# A nanobody against a bacterial nucleoside deaminase, mutation by mutation

Let's begin with the starting design, a nanobody of 116 residues, modelled with all three CDR loops resting against a bacterial nucleoside deaminase.

Here is the target: MKRSTEFNNFFMEEALKQAQLALDENEIPVGAIIVNRITNKVIAKAHNIVEKTKNPILHAEIVAINQSCQILSSKNLSDCDMYVTLEPCVIVKAVKLCYSKECTNGVIQFL

And here is the starting nanobody: QVQLVESGGGLVQPRGSLRLSCAASGFTFSIYATSWYRQAPGKEREMVSTILIKLGYTNYSDSVKGRFTISRDNAKNTVYLHMNSLKPEDTAVYYCNAGTPSSSPWGQGTQVTVSS

Co-folded model of the target and the binder:
């Protein structure tokens, strides 16, 4: 079942709130939200912490995926979608290759 | 249905200027990042500039920093790429794209040609 525009806009707004937190911390404003595709419940929220941690791979996407895997006690995110505020990053491309068959700008459907 | 239409391309002399427009219908720029990309013959499409309006954030590729400026006109629901100090290597088809969850196909783009 495809998610409605209103739900997609709502989750992107949540990702923007995370991106604002990153901006407030002098990070590139990448925010990420991971959502259960069926229940529409948010599993994880994260933002960029690259400069804060001095770790170049701790982008919002990676932090959110790590949190979701811990919460679900699983590496399998096939029931989830990820909303991300700024997509064109090598890390986002690597995530798409590892987890996704379908990508639209800003939304990654884990499969 | 979301549509993005690029315009404003043309033939321009080196060091000249152009303003490209990205007009949207069925889509709100404020919550989704909007990016300009370009593709020269035989090359892959590359990002040029991104704007995330709600956060006041802009970004530019190294090849265009200081020469190009991305901006938005809220009243017209249009994003602009202001190109100054144009070089022959800026010759490409320019596309805009937005990070919407529904299909957001690439348009036909607008050709920019910089010649001597």
């Amino acid at each position: 079942m495809k998610r409605s525009t209103e739900f997609n806009n709502f989750f992107m707004e949540e990702a923007l709130k995370q991106a604002q937190l990153a901006l407030d911390e002098n990070e590139i404003p990448v925010g990420a939200i991971i959502v259960n595709r069926i229940t529409n419940k948010v599993i994880a929220k994260a933002h960029n912490i690259v400069e804060k941690t001095k770790n170049p791979i701790l982008h919002a996407e990676i932090v959110a995926i790590n949190q979701s895997c811990q919460i679900l006690s699983s590496k399998n995110l096939s029931d989830c979608d990820m909303y991300v505020t700024l997509e064109p990053c090598v890390i986002v491309k690597a995530v798409k290759l590892c987890y996704s068959k379908e990508c639209t700008n800003g939304v990654i459907q884990f499969l | 249905q979301v549509q993005l239409v690029e315009s404003g391309g043309g033939l321009v002399q080196p060091r000249g200027s152009l303003r490209l427009s990205c007009a949207a219908s069925g889509f709100t720029f404020s919550i989704y990042a909007t990016s300009w990309y370009r593709q020269a013959p035989g090359k892959e499409r590359e990002m040029v500039s991104t704007i995330l309006i709600k956060l006041g954030y802009t970004n530019y590729s190294d090849s265009v920093k200081g020469r190009f400026t991305i901006s938005r006109d809220n009243a017209k629901n249009t994003v602009y790429l202001h190109m100054n100090s144009l070089k022959p290597e800026d010759t490409a088809v320019y596309y805009c794209n937005a990070g919407t969850p529904s299909s957001s196909p690439w348009g036909q783009g607008t050709q920019v040609t910089v010649s001597s």

Every structure and outcome you will meet is computed, and none comes from a binding measurement. Numbering runs sequentially along each chain, with no antibody scheme.

In CDR1, the binder's I31 lies against the target's helical residues N9 and L16, while Y32 hydrogen bonds to target N9 and leans on M12. In CDR2, K54 forms a salt bridge with target E13. Its neighbours L52, L55 and Y57 cover a largely nonpolar patch of the target, made of helical L16, A19 and Q20 and loop residues P29 and L86. In CDR3, N97 and the backbone of A98 hydrogen bond to target N105, and P101 sits against target N8 and V107.

This design is our running best as we set out. Each trial mutates the running best and is compared with it.

## Trial 1: L55V

We start with L55V in CDR2, and it is far inferior by the score. Leucine reaches target L16, A19, Q20 and P29, whereas the valine variant cannot be placed reliably on the target. Valine is also hydrophobic, but it is shorter and branches next to the backbone, so this patch probably needs leucine's reach and shape.

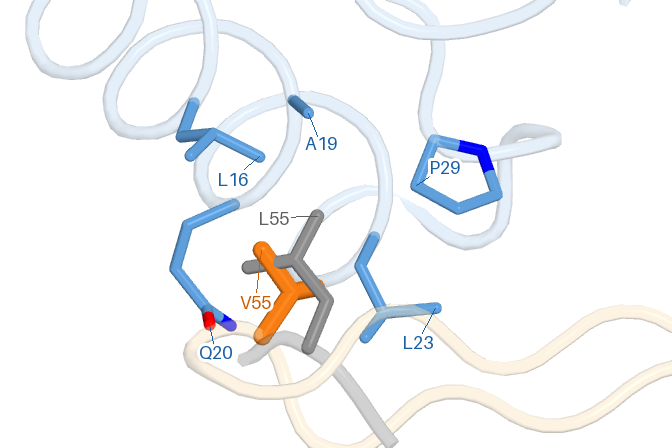
L55V is shown with the old side chain in gray, the new one in orange, and target L16, A19, Q20, L23 and P29 in blue. Here and below, any dashes link polar atoms that lie close in one sampled model; some don't hold up in repeat predictions, and the text doesn't count them.

## Trial 2: A33P

A33P, in CDR1, is superior by the score. Alanine only grazes target T85 and L86, but proline settles against M12 and N105, and the pose shifts. Binder T28 gains a hydrogen bond to target N9, I31 meets target E13, and Y32 bonds to the backbone of target N8, although L52 leaves target L16. Proline's compact ring may both fill space and steady the loop. We carry A33P forward.

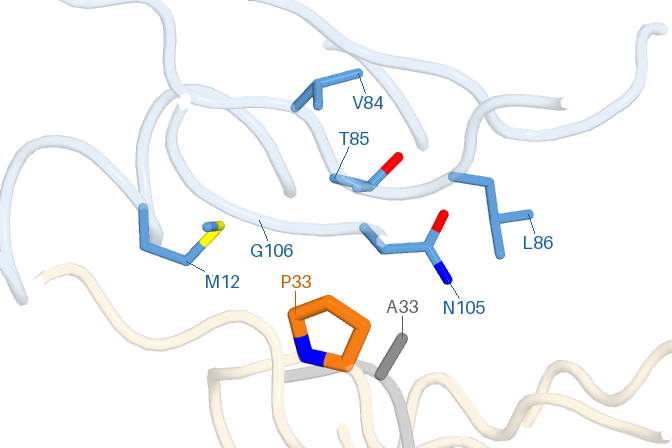
A33P appears among target M12, T85, L86 and N105.

## Trial 3: T28H, Y32Q and S35L

Together, T28H, Y32Q and S35L are far inferior by the score. In the running best, binder T28 and Y32 both hydrogen bond to target N9, Y32 also covers target M12, and S35 brushes target N105. The variant has no dependable pose. Losing the aromatic ring is a plausible cause, but we cannot separate three simultaneous mutations.

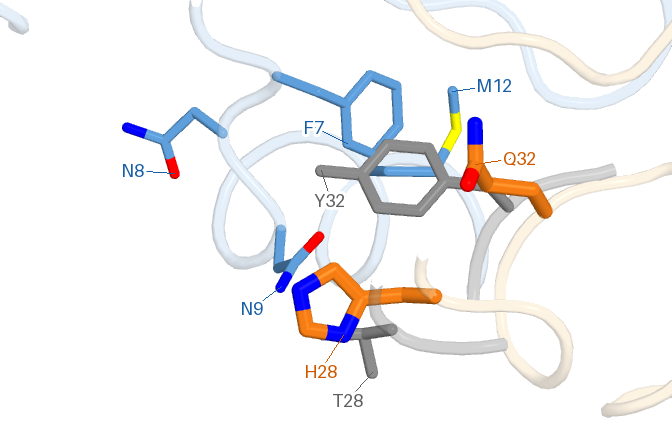
Y32Q and T28H are drawn beside target F7, N8, N9 and M12.

## Trial 4: I31L, L52D and L55Y

Next come I31L, L52D and L55Y, a combination far inferior by the score. Beforehand, binder I31 and L55 lie along the target's helical face, and L52 touches target P29, T85 and L86. Afterwards, the placement is too uncertain to read. A charge against nonpolar residues could be costly, as could a bulky tyrosine against the helix.

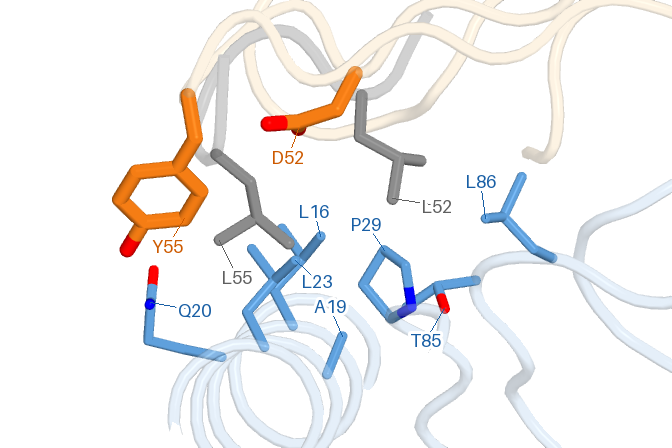
L55Y and L52D are laid onto the earlier design's pose, near target L16, Q20, P29 and L86.

## Trial 5: P33A, G99R and P101R

With P33A, G99R and P101R, the design is far inferior by the score. We remove one proline from target M12 and N105 and another from target N8 and V107, and we replace a glycine that skims target N105, G106 and V107. No convincing pose emerges. Undoing A33P probably contributes, and two long, charged side chains may be hard to accommodate.

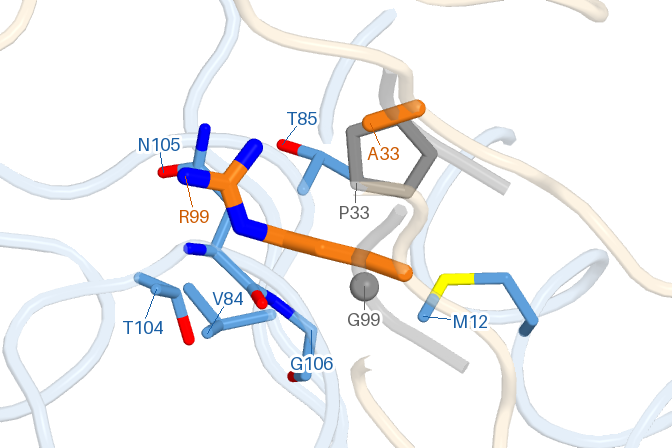
G99R and P33A are laid onto the earlier design's pose, with target M12, T85, N105 and G106.

## Trial 6: T50I

T50I, in CDR2, is inferior by the score. Threonine rests against target L86, and so does isoleucine. You might expect the more hydrophobic residue to suit a leucine neighbour, but the contacts do not explain this result.

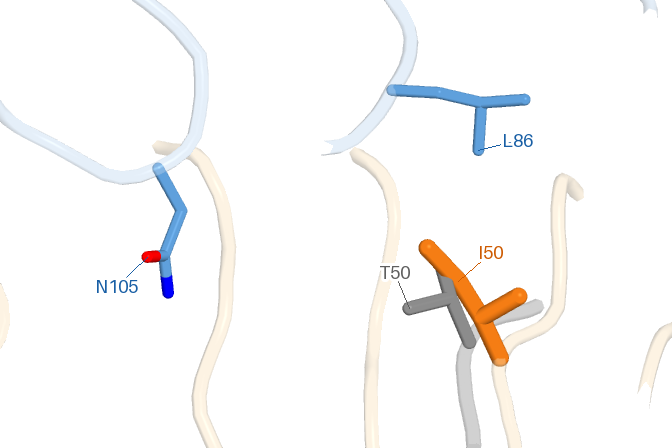
T50I is shown next to target L86 and N105.

## Trial 7: Y32W, T34I and S102N

Now take Y32W, T34I and S102N, which together are superior by the score. Tryptophan keeps a hydrogen bond to target N9 and the contact with M12. It gives up tyrosine's bonds to the target backbone, but its larger ring spreads over target N8, Y83 and V107. Binder position 34 has no lasting contact before or after, and N102 only grazes target K2.

The broader packing is the likeliest explanation, though this trial does not isolate it. All three mutations join A33P in the running best.

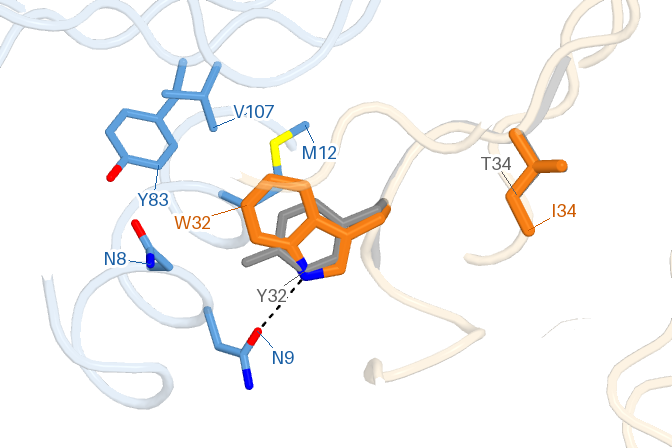
Y32W and T34I are shown with target N8, N9, M12, Y83 and V107.

## Trial 8: W32T

By the score, W32T is far inferior. Tryptophan engages target N8, N9, M12, Y83 and V107, while threonine holds on to none of them. A backbone hydrogen bond that the running best makes between binder G99 and target V107 also disappears, although P33 picks up target T85. This single mutation suggests that a large ring at position 32 anchors its whole neighbourhood.

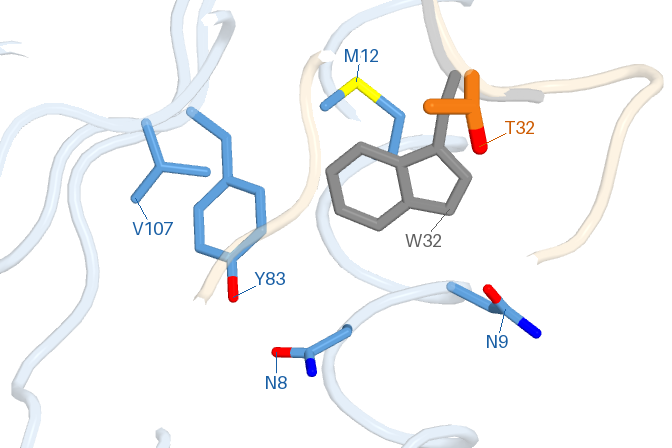
W32T is drawn against target N8, N9, M12, Y83 and V107.

## Trial 9: P33Q

The mutation P33Q is far inferior by the score. Proline sits against target M12 and N105. Glutamine instead lies on target L86 and hydrogen bonds to the backbone of L86 and E87. The pose shifts, binder T50 leaves target L86, and G99 loses its bond to target V107. Apparently the new hydrogen bonds do not repay the disturbance around them.

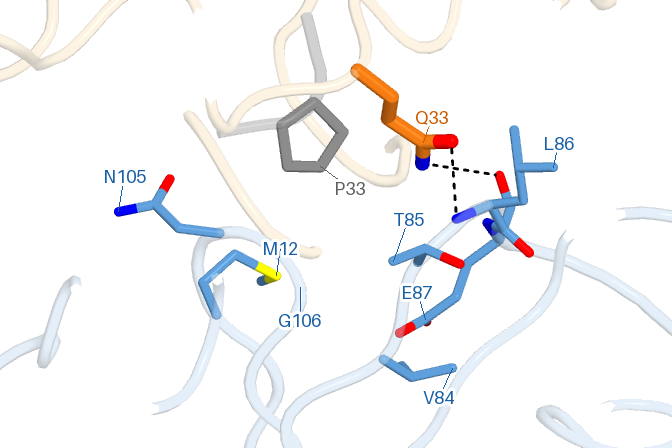
P33Q appears with target M12, L86, E87 and N105.

## Trial 10: T28F, L52I and Y57L

Combining T28F, L52I and Y57L gives a design far inferior by the score. Before the change, binder T28 bonds to target N9, L52 touches target T85 and L86, and Y57 rests on target P29. The variant finds no trustworthy placement. Phenylalanine cannot make threonine's side-chain hydrogen bond, and leucine lacks a flat ring to lay against proline, but any of the three mutations could be responsible.

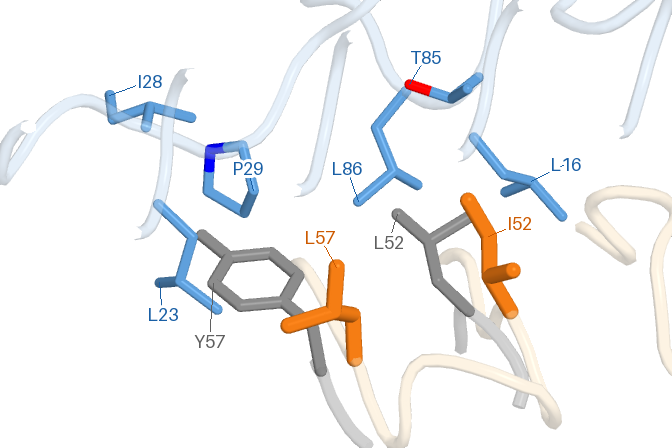
L52I and Y57L are shown near target L16, P29, T85 and L86.

## Trial 11: W32Y, G99R and P101R

Here we have W32Y, G99R and P101R, and the result is far inferior by the score. Tyrosine holds target N9 and M12 but lacks tryptophan's packing with N8, Y83 and V107. Binder R101 loses proline's contacts and makes no steady ones of its own. R99 trades the backbone bond with target V107 for a salt bridge to E87, a bond to the backbone of T85, and packing against L86, E87 and N105.

The pose shifts, and among other changes binder N97 gains a bond to target N105 while T28 loses its bond to target N9. Notice that an attractive salt bridge can turn up in a poorer design.

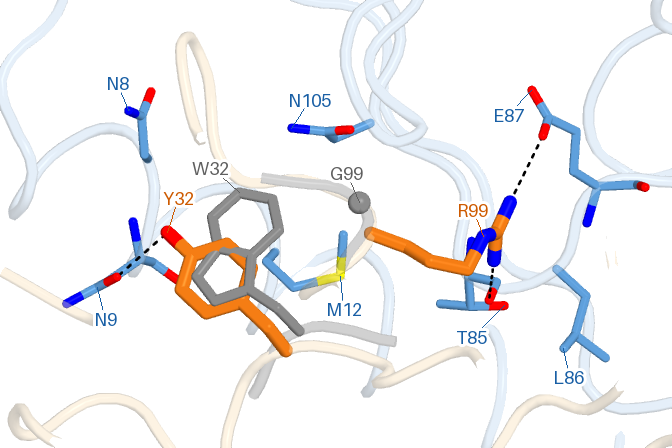
W32Y and G99R are drawn with target N9, M12, T85, E87 and N105.

## Trial 12: G99L

On its own, G99L in CDR3 is inferior by the score. Leucine lies against target E87 and N105, but the backbone bond to V107 goes. Binder Y37 gains a hydrogen bond to target E87, L52 reaches target P29, P33 moves from target N105 to T85, and K54 leaves target L16. Arginine lost the same backbone bond, so having no side chain may be what lets the two backbones meet.

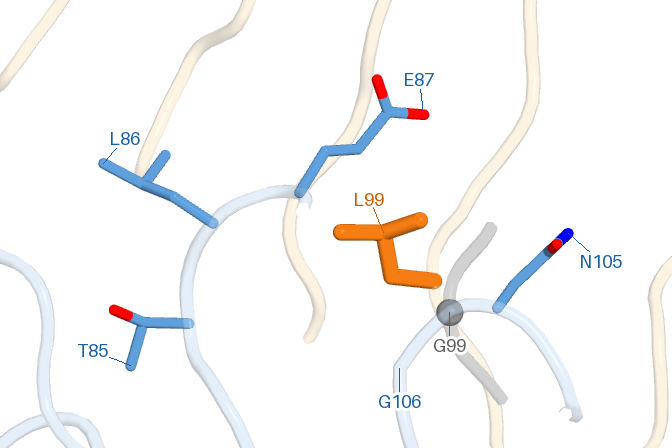
G99L is shown beside target T85, L86, E87, N105 and G106.

## Trial 13: L52I, L55I and Y57H

The CDR2 mutations L52I, L55I and Y57H are far inferior by the score. Binder I52 keeps target T85 and L86, and H57 keeps target P29 while adding L86. I55, however, touches only target P29, where leucine covered L16, A19, Q20 and L23. Farther off, binder P33 loses target M12, and G99 loses its bond to target V107. The retreat from the helix fits what we inferred from valine, which also branches next to the backbone, though L55I is not isolated here.

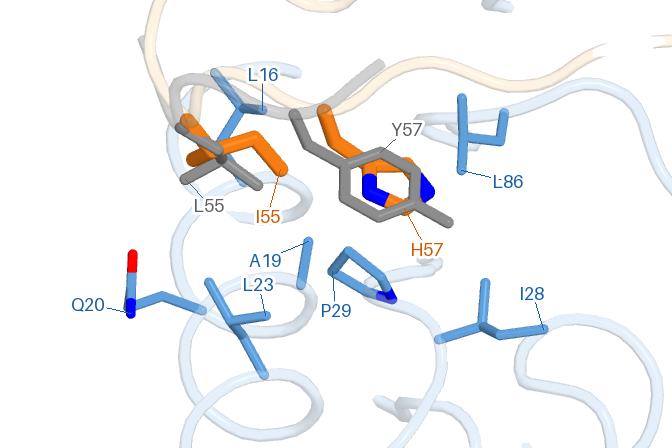
L55I and Y57H appear with target L16, A19, Q20, L23, P29 and L86.

## Trial 14: S35W

S35W comes out inferior by the score. In the running best, serine hydrogen bonds to target N105, and tryptophan replaces that bond with packing. Binder L52 gains target P29 and the T100 backbone bonds to target T104, but P33 loses target M12 and N105, and T50 loses target L86. The large ring seems to find room at its neighbours' expense.

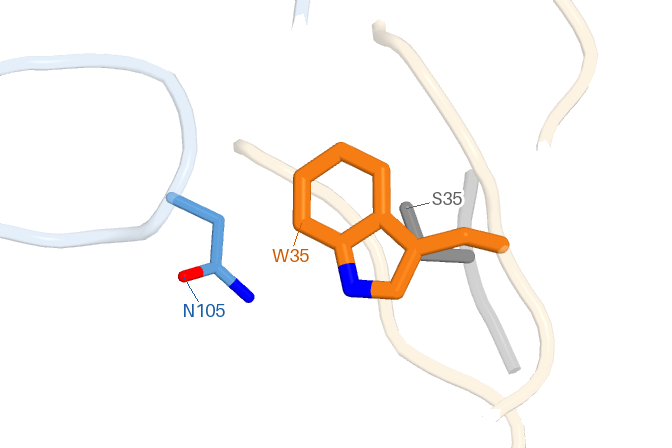
S35W is drawn next to target N105.

## Trial 15: N102D

With N102D, the design is about level by the score. Asparagine only brushes target K2, and aspartate has no persistent contact, which suggests a peripheral position that tolerates this change in charge. The running best keeps N102.

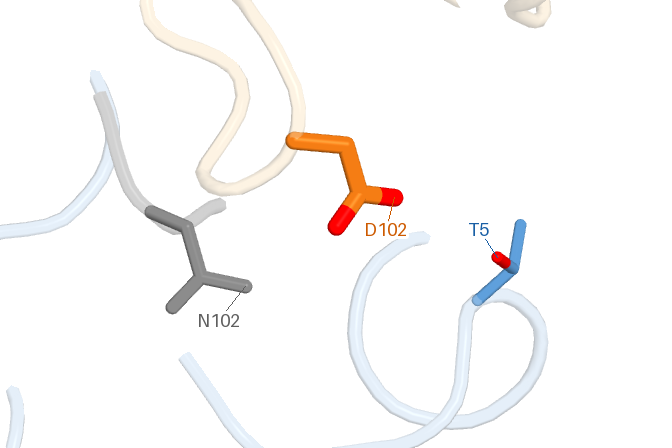
N102D is shown near target T5, with the old binder laid onto the new pose.

## Trial 16: P33T, L52P and L55A

The set P33T, L52P and L55A is far inferior by the score. The original residues cover, respectively, target M12 and N105, target T85 and L86, and the target's helical patch around A19. The variant cannot be positioned with confidence. Three packing sites change at once, and proline might also distort CDR2, so we cannot name one cause.

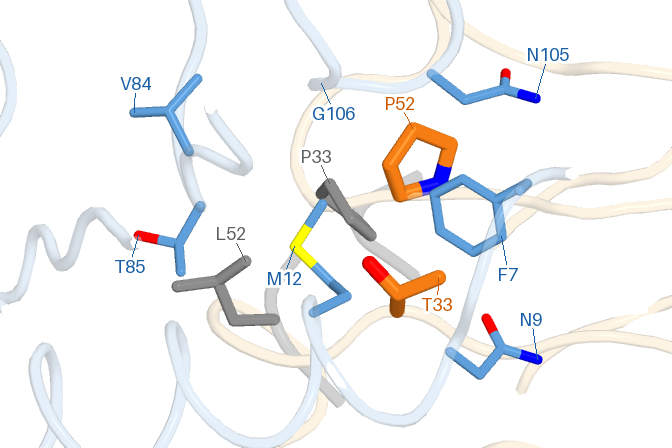
P33T and L52P are shown with target N9, M12, T85 and N105.

## Trial 17: L52F, G99F and S103K

L52F, G99F and S103K leave the design far inferior by the score. In the running best, binder L52 meets target T85 and L86, G99 bonds to the backbone of target V107, and S103 has no steady partner. We get no reliable pose for the variant. Crowding by either phenylalanine is a reasonable guess, but we have no new contacts to check it against.

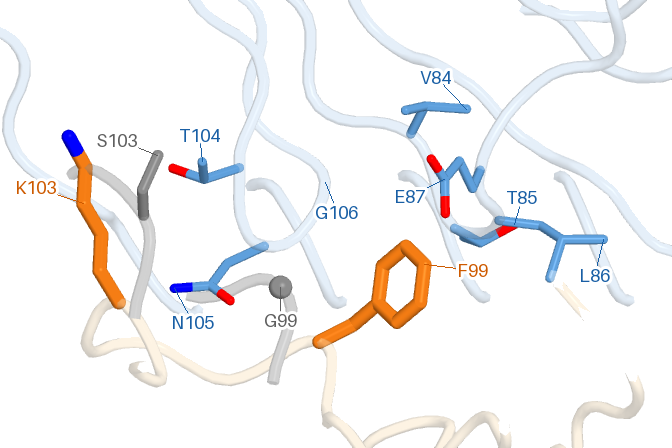
G99F and S103K are drawn near target T85, E87, T104 and N105.

## The design with Y32W, A33P, T34I and S102N

The overall best is the design from trial 7, carrying Y32W, A33P, T34I and S102N. It is far superior to the start by the score, and its predicted interface is moderately confident.

Here is its sequence: QVQLVESGGGLVQPRGSLRLSCAASGFTFSIWPISWYRQAPGKEREMVSTILIKLGYTNYSDSVKGRFTISRDNAKNTVYLHMNSLKPEDTAVYYCNAGTPNSSPWGQGTQVTVSS

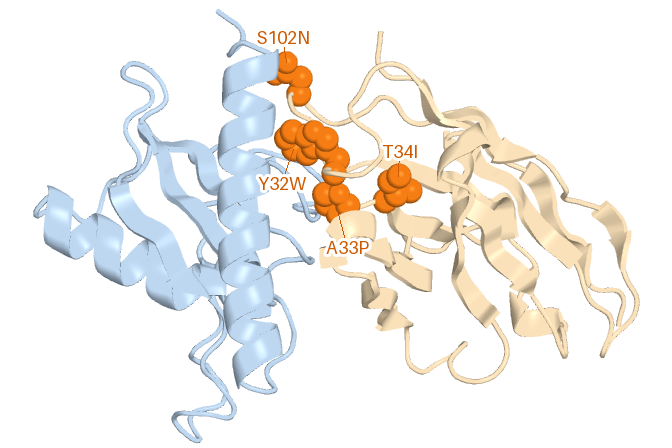
The whole final complex is shown with the target in pale blue, the binder in pale orange, and the side chains that differ from the start as orange spheres.

## What this target wants from a binder

So what do the predictions favor? In CDR1, they favor a large aromatic residue at position 32, with tryptophan spanning the target's helical N8 and M12 and its strand residues Y83 and V107. Beside it, they prefer a compact proline at 33. Small polar side chains at binder positions 28 and 35 supply hydrogen bonds to target N9 and N105.

In CDR2, they favor leucine at 55, reaching target L16, A19, Q20 and L23, and threonine over isoleucine at 50. Binder L52 and Y57 cover target T85, L86 and P29, though neither is ever mutated alone. In CDR3, they favor glycine at 99 for its backbone bond to target V107, with binder P101 packed alongside. Binder position 102 looks more forgiving.

The model also shows salt bridges from binder K54 to target E13 and from binder R45 to target E102, with framework Y37 and W106 resting on target T104 and E102. None of these four binder positions is tested.

The predictions argue against shrinking position 32, putting valine or probably isoleucine at 55, and adding bulk at 35 or 99. They also argue against a long polar side chain at 33, whose new hydrogen bonds come at the price of packing that is already in place.